The target is mitochondrial glutaredoxin-2, a small enzyme that carries out thiol-disulfide exchange. The site of interest surrounds its cysteine-proline-phenylalanine-cysteine motif, and the binder is a helical minibinder of 93 residues.

Target sequence: MGHLFSSEAVNMEGKEATYIKGITHDKCVVVFSKTHCPFCHKVKTIFEDFGASYEVVEMDKRSDTSAMQAVLGKMTGASTVPRVFIQGKCVGGYDDTKRLQDSGRLEEMLRDCNAIE

Starting binder: PPKSAKAAKAALAAEGEKEGFSDEELAAFFVTLVNLMEPLEKILEESKGLSEEEQKERAFDFLKEFYAEDYDSPLEAEGMLRVMADFVYEELQ

A model of the two together, with the target as the first chain:
Amino acid sequence: MGHLFSSEAVNMEGKEATYIKGITHDKCVVVFSKTHCPFCHKVKTIFEDFGASYEVVEMDKRSDTSAMQAVLGKMTGASTVPRVFIQGKCVGGYDDTKRLQDSGRLEEMLRDCNAIE
Amino acid sequence: PPKSAKAAKAALAAEGEKEGFSDEELAAFFVTLVNLMEPLEKILEESKGLSEEEQKERAFDFLKEFYAEDYDSPLEAEGMLRVMADFVYEELQ
Repeated sequence: MGHLFSSEAVNMEGKEATYIKGITHDKCVVVFSKTHCPFCHKVKTIFEDFGASYEVVEMDKRSDTSAMQAVLGKMTGASTVPRVFIQGKCVGGYDDTKRLQDSGRLEEMLRDCNAIE
Repeated sequence: PPKSAKAAKAALAAEGEKEGFSDEELAAFFVTLVNLMEPLEKILEESKGLSEEEQKERAFDFLKEFYAEDYDSPLEAEGMLRVMADFVYEELQ
């Protein structure tokens, strides 16, 4: 009976929420991604061009894709990819990351957490 | 067939150069086009009797909905989505 509740309930205490909170706390740069998303590739290219250390979570390769996106939606206000975290805080998607790059702020953030030298 | 895949890639590459998409990003658009071919064909079949412009617009709207639901809504991709919609329309003629 309990397992029949709708998928609209977001479990912020479950495995997916614990994983997301853990990895975004432990790593400076985390990109939540899907493998055939063009803007996810653009974000990865931004970090690669800096020579930055970054983590990628390809959600479409997981069995819990929808649950992860639901948690990200609750945490950040958007469940779309890319979802980019720097120093434990969501900076947004591609447009937001590009804006930080263009202003020079992204480079400062990456140095602050030692993602670049 | 191989000819249709080659034509699709060429059309995406031409628009992708204008929009600043890399080869890897173009491959991502191509994979999406392949995965969505069946629903796009269904939309165009259901739209027969409408003008060419209206049929292409319905295919484009479907692609916009797909990208908006699952990806950051990319105004920067609309040119690519129109190329994809037009390509599927032309293939069914």

On the target, C37, P38 and F39 form a nonpolar patch bordered by K34, H36, H41 and K42. Nearby lie the stretches from T80 to R83 and from G93 to the acidic pair D95 and D96. Every structure and outcome here is computed, and none is measured. Each round alters the best binder so far, called the parent.

Q: Does changing L to V at position 26, with E to K at position 76, strengthen the binder's hold on the target?

A: Yes, predicted binding strengthens, and both changes carry forward. In the binder's fourth helix, E76 lies against target F39 but also near the negative charge of target D95. Lysine keeps the packing and removes that repulsion, a plausible source of the gain. Position 26 makes no lasting target contact either way, though this round cannot separate the two changes.

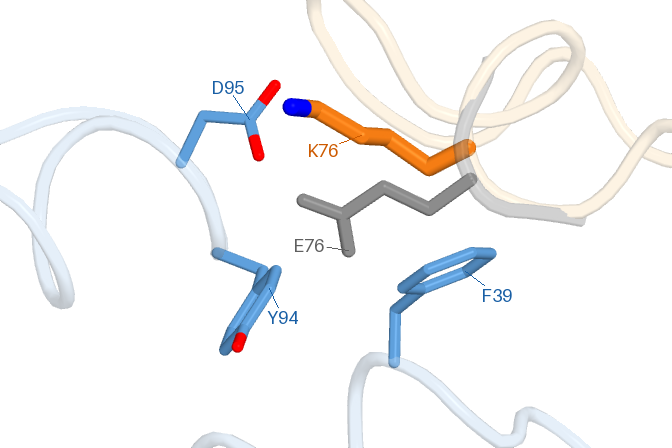
E to K at position 76 near target F39, Y94 and D95, with the old side chain gray, the new one orange and target residues blue. In every panel, a dashed line is a polar contact in that particular model; the text follows the consensus of the predictions, so the two can differ.

Q: With E to Q at position 69 and D to P at position 70, is binding increased, decreased or unchanged?

A: Greatly decreased, by prediction, so the parent stays. In the parent, these third-helix residues only graze the target, both at T80 and position 70 also at V81. The variant cannot be placed reliably on the target. Proline restricts the backbone and lacks an amide hydrogen, so it may distort this segment, but its effect is not isolated.

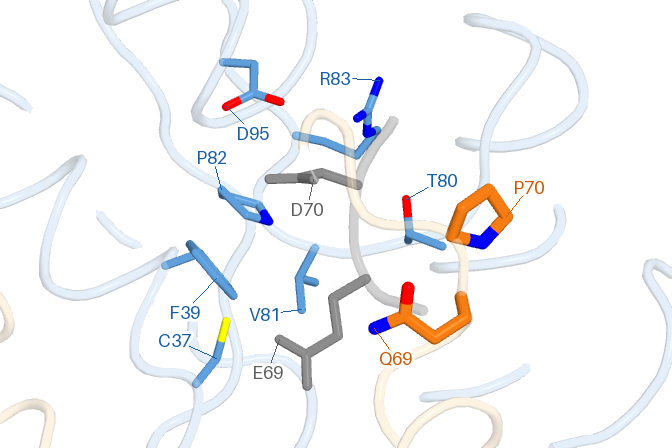
E to Q at position 69 and D to P at position 70, laid onto the parent's pose near target C37, F39, T80 and V81.

Q: What is your verdict on D to E at position 70: a help, a hindrance or neither?

A: A help to predicted binding, and this becomes the parent. Glutamate forms a salt bridge with target K34 and a backbone hydrogen bond with target V81, contacts that aspartate makes in the starting model but not after the first round. Binder D72 also settles against target G93, while nearing the like charge of target D96. The longer side chain may reach the lysine while letting the backbone sit comfortably.

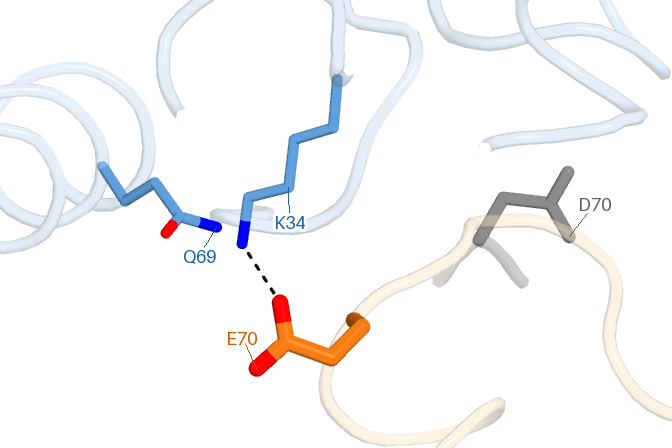
D to E at position 70 near target K34 and Q69, with the old binder laid onto the new pose.

Q: Does F to W at position 66 damage binding?

A: It doesn't; modelled binding is about the same, and the parent is kept. Neither ring at this third-helix position steadily touches the target. Elsewhere, binder Y71 and D72 gain hydrogen bonds to the target's H36 backbone and T80 respectively, while binder A28 loses target P38. These shifts bring no clear net benefit.

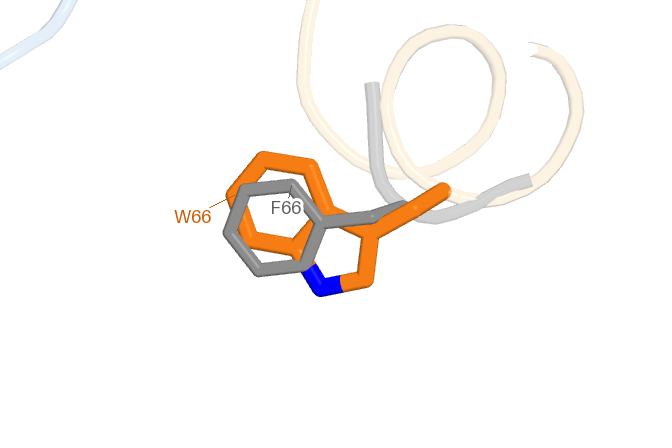
F to W at position 66, with no target residue close enough to draw.

Q: Which binds more strongly, the parent or a variant with F to W at position 21 and Y to L at position 71?

A: The parent, by a wide predicted margin. Its F21 rests against target P38, F39 and K42, and its Y71 against target C37 and V81. With one of these loop residues enlarged and the other stripped of its ring, no dependable bound arrangement emerges. Either change, or both, could be responsible.

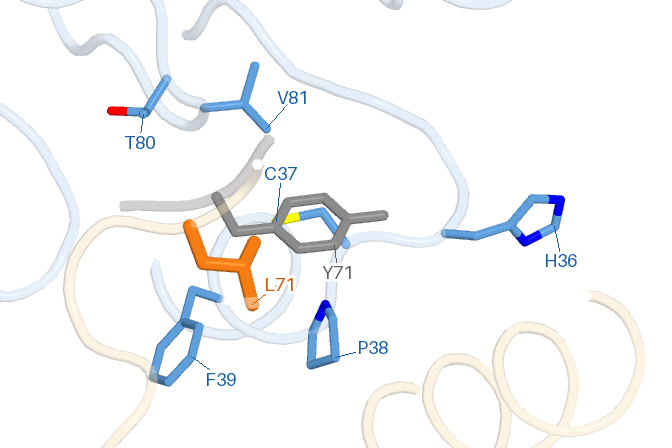
Y to L at position 71, among target H36, C37, P38, F39, T80 and V81.

Q: Does the binder gain or lose affinity with T to I at position 32?

A: It gains predicted affinity, and the change is kept. Threonine, in the second helix, hydrogen-bonds to the backbone of target H36; isoleucine instead packs against target P38. Binder Y67 also picks up target F39, while binder D72 leaves target G93. Covering the nonpolar proline ring seems worth more here than a hydrogen bond that water can replace.

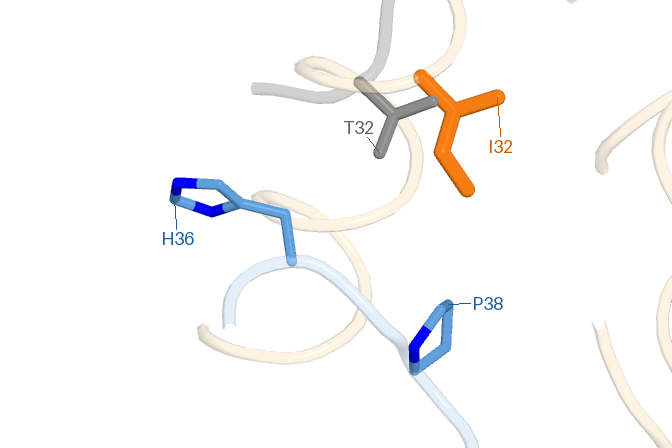
T to I at position 32, beside target H36 and P38.

Q: Does S to D at position 73 tighten the binder's grip?

A: No, predicted binding gets weaker, so serine stays. This loop serine touches target F39 and hydrogen-bonds to target D95. Aspartate still contacts both, but replaces a hydrogen-bond donor with a negative charge beside another negative charge, which probably explains the loss.

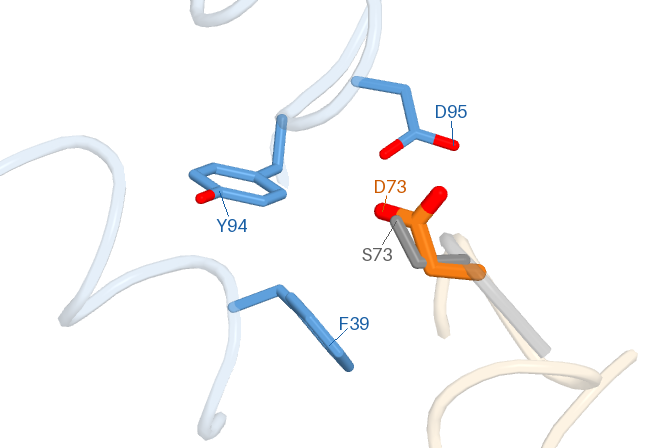
S to D at position 73, beside target F39, Y94 and D95.

Q: How would you classify binding after Y to L at position 71 alone: increased, decreased or unchanged?

A: Sharply decreased in the prediction, and the change is dropped. Leucine keeps target C37 but trades target V81 for F39. Although binder A77 gains target F39, binder Y67 and S73 lose it, and binder I32 loses target P38. The tyrosine ring appears to span the site in a way that seats its neighbours too.

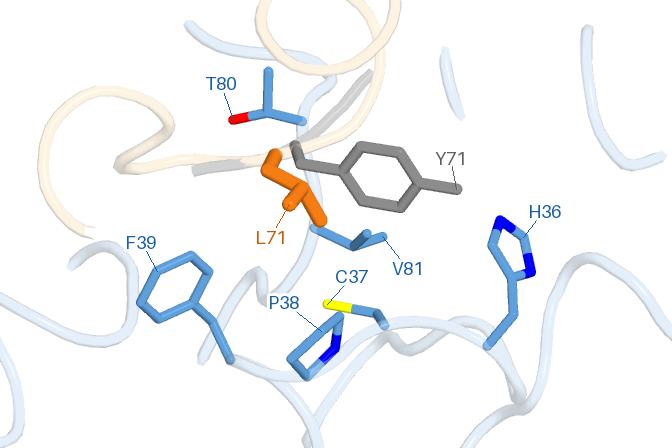
Y to L at position 71, with target C37, P38, F39 and V81 among the residues drawn.

Q: Is E to K at position 69, together with D to H at position 72, a help, a hindrance or neither?

A: A large predicted hindrance, so the parent stands. Position 69 only brushes target T80 before and after. The binder's loop residue D72, however, makes a salt bridge with target R83, a backbone-to-backbone hydrogen bond with target V81 and a hydrogen bond to the backbone of target Y94. Histidine loses all of these and merely skims target T80, making it the likelier cause, though it is not tested alone.

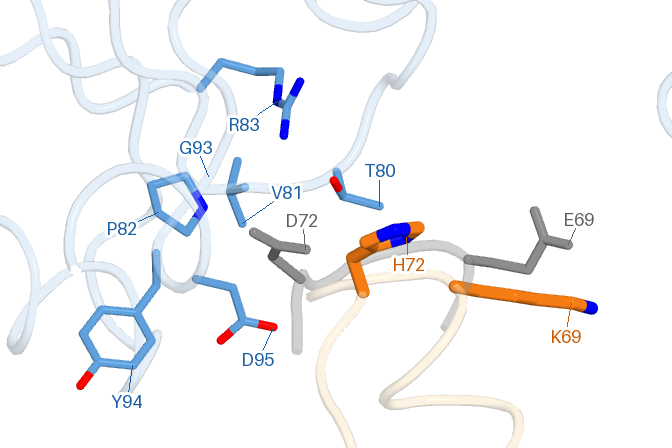
E to K at position 69 and D to H at position 72, near target T80, V81, R83 and Y94.

Q: Does Y to M at position 67, with Y to L at position 71, damage binding?

A: It does; computed binding suffers badly, and neither change is kept. Methionine gives up the contact that Y67 makes from the binder's third helix to target F39, and leucine again exchanges target V81 for F39. Since leucine alone is already very costly, methionine's share is unclear.

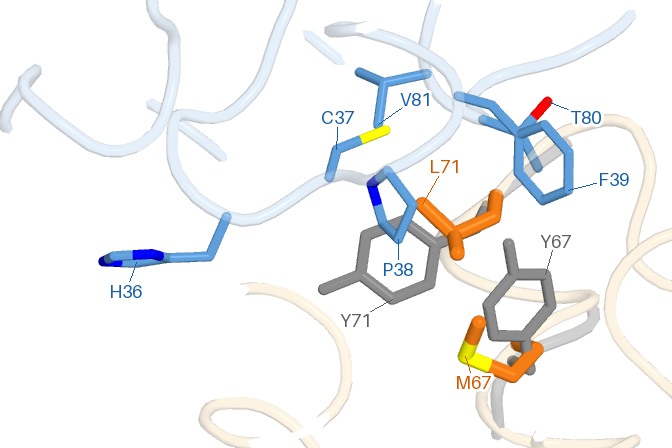
Y to M at position 67 and Y to L at position 71, near target C37, P38, F39 and V81.

Q: Rank E to S at position 25 against the parent: which binds more strongly?

A: The parent is predicted to be far stronger. From the binder's second helix, E25 lies along target P38, H41 and K42, hydrogen-bonding to the histidine and pairing with the lysine's charge. Serine is probably too short, and lacks the charge, to do this job, though the variant's placement is too uncertain to inspect.

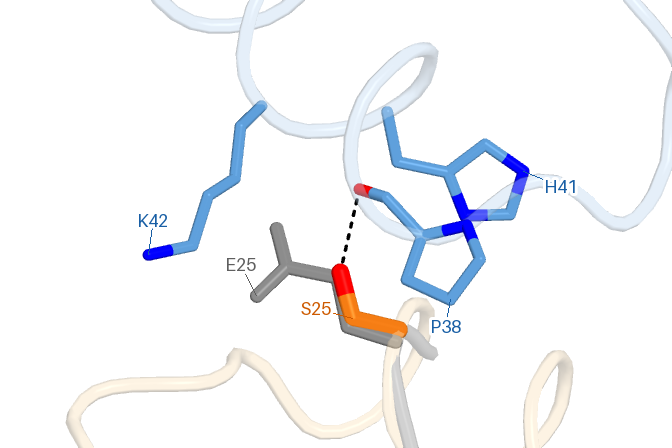
E to S at position 25, beside target P38, H41 and K42.

Q: With F to W at position 21 and D to I at position 72, is affinity gained or lost?

A: Much predicted affinity is lost, and both changes are discarded. No trustworthy complex emerges. Isoleucine cannot replace aspartate's salt bridge to target R83, and tryptophan may crowd target F39 and K42, where phenylalanine fits. The pairing leaves their separate effects unknown.

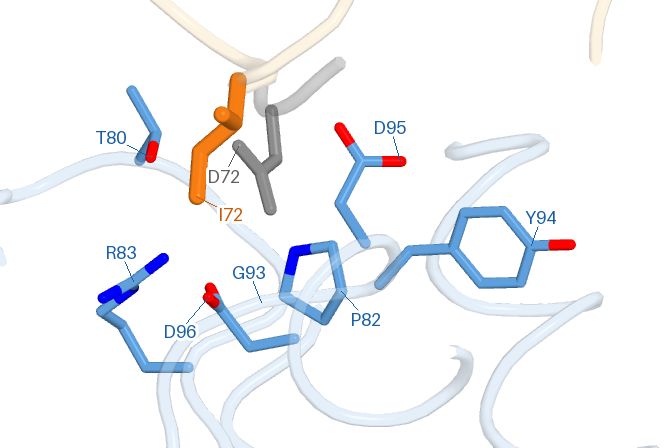
D to I at position 72, near target T80, R83, Y94 and D96.

Q: Does D to E at position 72 strengthen binding?

A: No, modelled binding gets much weaker, and aspartate stays. Glutamate retains the bonds to target V81 and R83 and remains near target D96, but loses the hydrogen bond to the backbone of target Y94. Charge alone therefore seems insufficient: this spot appears to need aspartate's shorter reach.

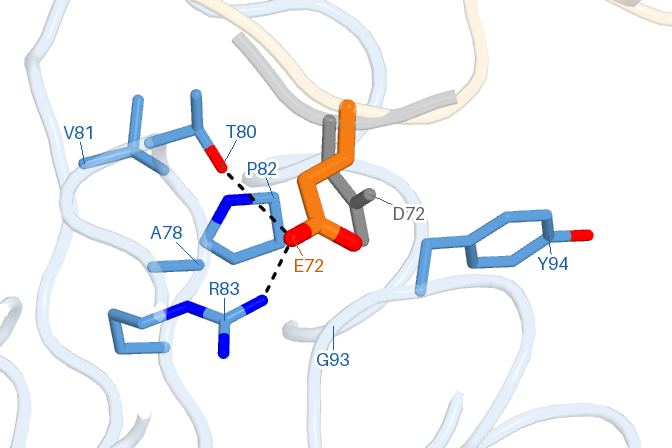
D to E at position 72, near target V81, R83, G93 and Y94.

Q: Does S to R at position 73 leave binding increased, decreased or unchanged?

A: Greatly decreased, as computed, so the parent remains. Arginine might seem a natural partner for target D95, yet hardly meets it, and loses serine's hydrogen bond there and its contact with target F39. Binder I32 and K76 also come away from target P38 and F39 respectively. Taken with the aspartate result, this suggests a position suited to something small and uncharged.

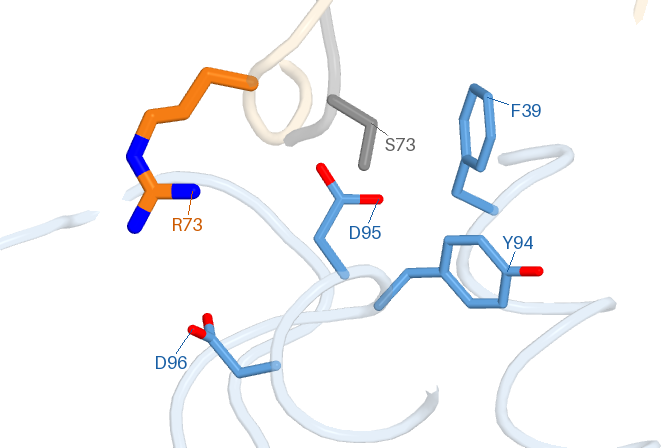
S to R at position 73, near target F39, Y94, D95 and D96.

Q: Would you call E to Y at position 70 a help, a hindrance or neither?

A: Neither, really; predicted binding is similar, and glutamate is retained. Tyrosine loses the salt bridge with target K34 but keeps the backbone hydrogen bond with target V81. Glutamate's earlier gain may thus owe more to backbone placement than to charge pairing.

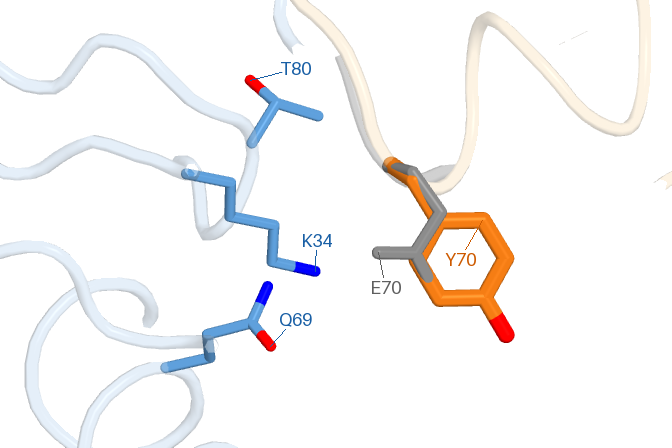
E to Y at position 70, near target K34, Q69 and T80.

Q: Does A to S at position 28 harm binding?

A: It doesn't; expected binding holds roughly steady, and the parent stays. Alanine in the second helix nestles against target H36, C37 and P38. Serine loses the cysteine contact but keeps the others, presumably because it is nearly as small, and its hydroxyl finds no target partner.

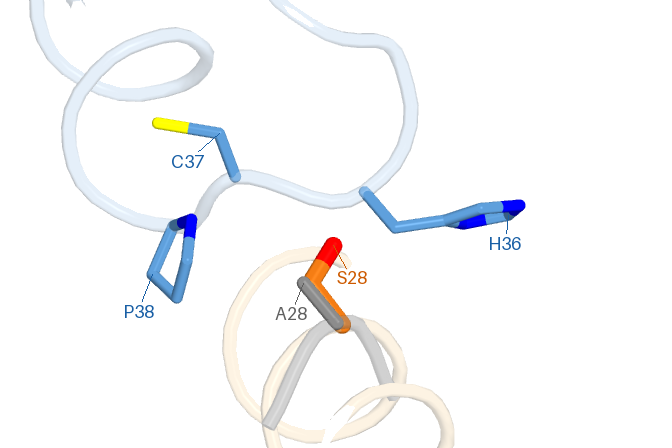
A to S at position 28, beside target H36, C37 and P38.

Q: Which holds the target more strongly, the parent or the variant with D to Y at position 72?

A: The parent, and the predicted gap is large. The variant finds no convincing position on the target. A bulky neutral ring probably cannot reproduce aspartate's compact links to target R83 and the Y94 backbone, in keeping with the other replacements here.

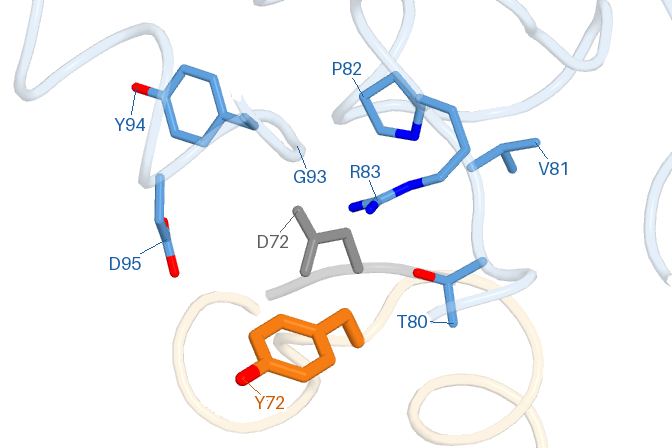
D to Y at position 72, near target V81, R83, G93 and Y94.

Q: Does E to R at position 25 gain or lose affinity?

A: It loses a great deal of predicted affinity and is set aside. The model cannot settle on a bound arrangement. Where glutamate bonds to target H41 and K42, arginine would bring a positive charge up to the lysine. Since serine also fares badly, losing glutamate's interactions may be enough even without repulsion.

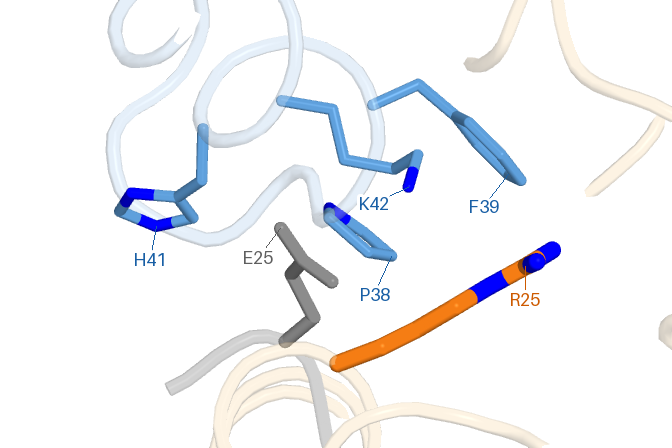
E to R at position 25, near target P38, F39, H41 and K42.

The best design overall carries L to V at position 26, T to I at position 32, D to E at position 70 and E to K at position 76. It is predicted to bind far better than the start, and its interface is modelled with confidence.

Final binder: PPKSAKAAKAALAAEGEKEGFSDEEVAAFFVILVNLMEPLEKILEESKGLSEEEQKERAFDFLKEFYAEEYDSPLKAEGMLRVMADFVYEELQ

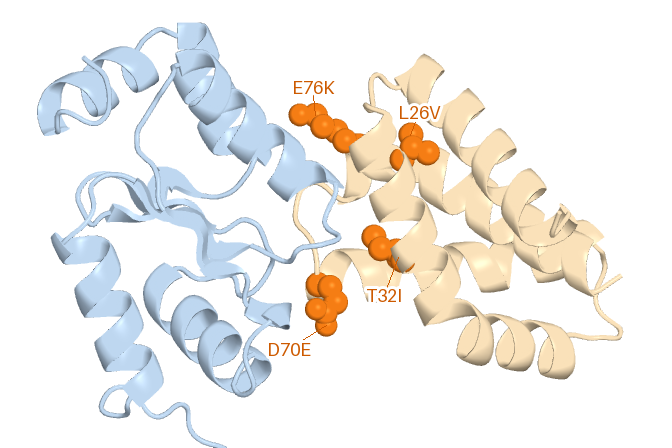
The whole final complex, with the target pale blue, the binder pale orange and side chains that differ from the start as orange spheres.

What, then, does this target want? The predictions favor nonpolar cover for its C37, P38 and F39 patch, supplied by binder F21, F29, I32, Y67 and notably Y71, whose ring also reaches target V81. Around that cover, they favor two acidic anchors on the binder: E25 for target H41 and K42, and D72 for target R83 and the Y94 backbone. Facing target D95, they favor the small hydrogen-bond donor S73 and probably K76, which forms a salt bridge to it in the final model. Binder position 28 accepts alanine or serine, and position 70 accepts glutamate or tyrosine, both preserving the backbone bond to target V81. The predictions argue against replacing E25 or D72, even the latter with glutamate, against leucine at 71, against charge or bulk at 73 and, more tentatively, against proline at 70.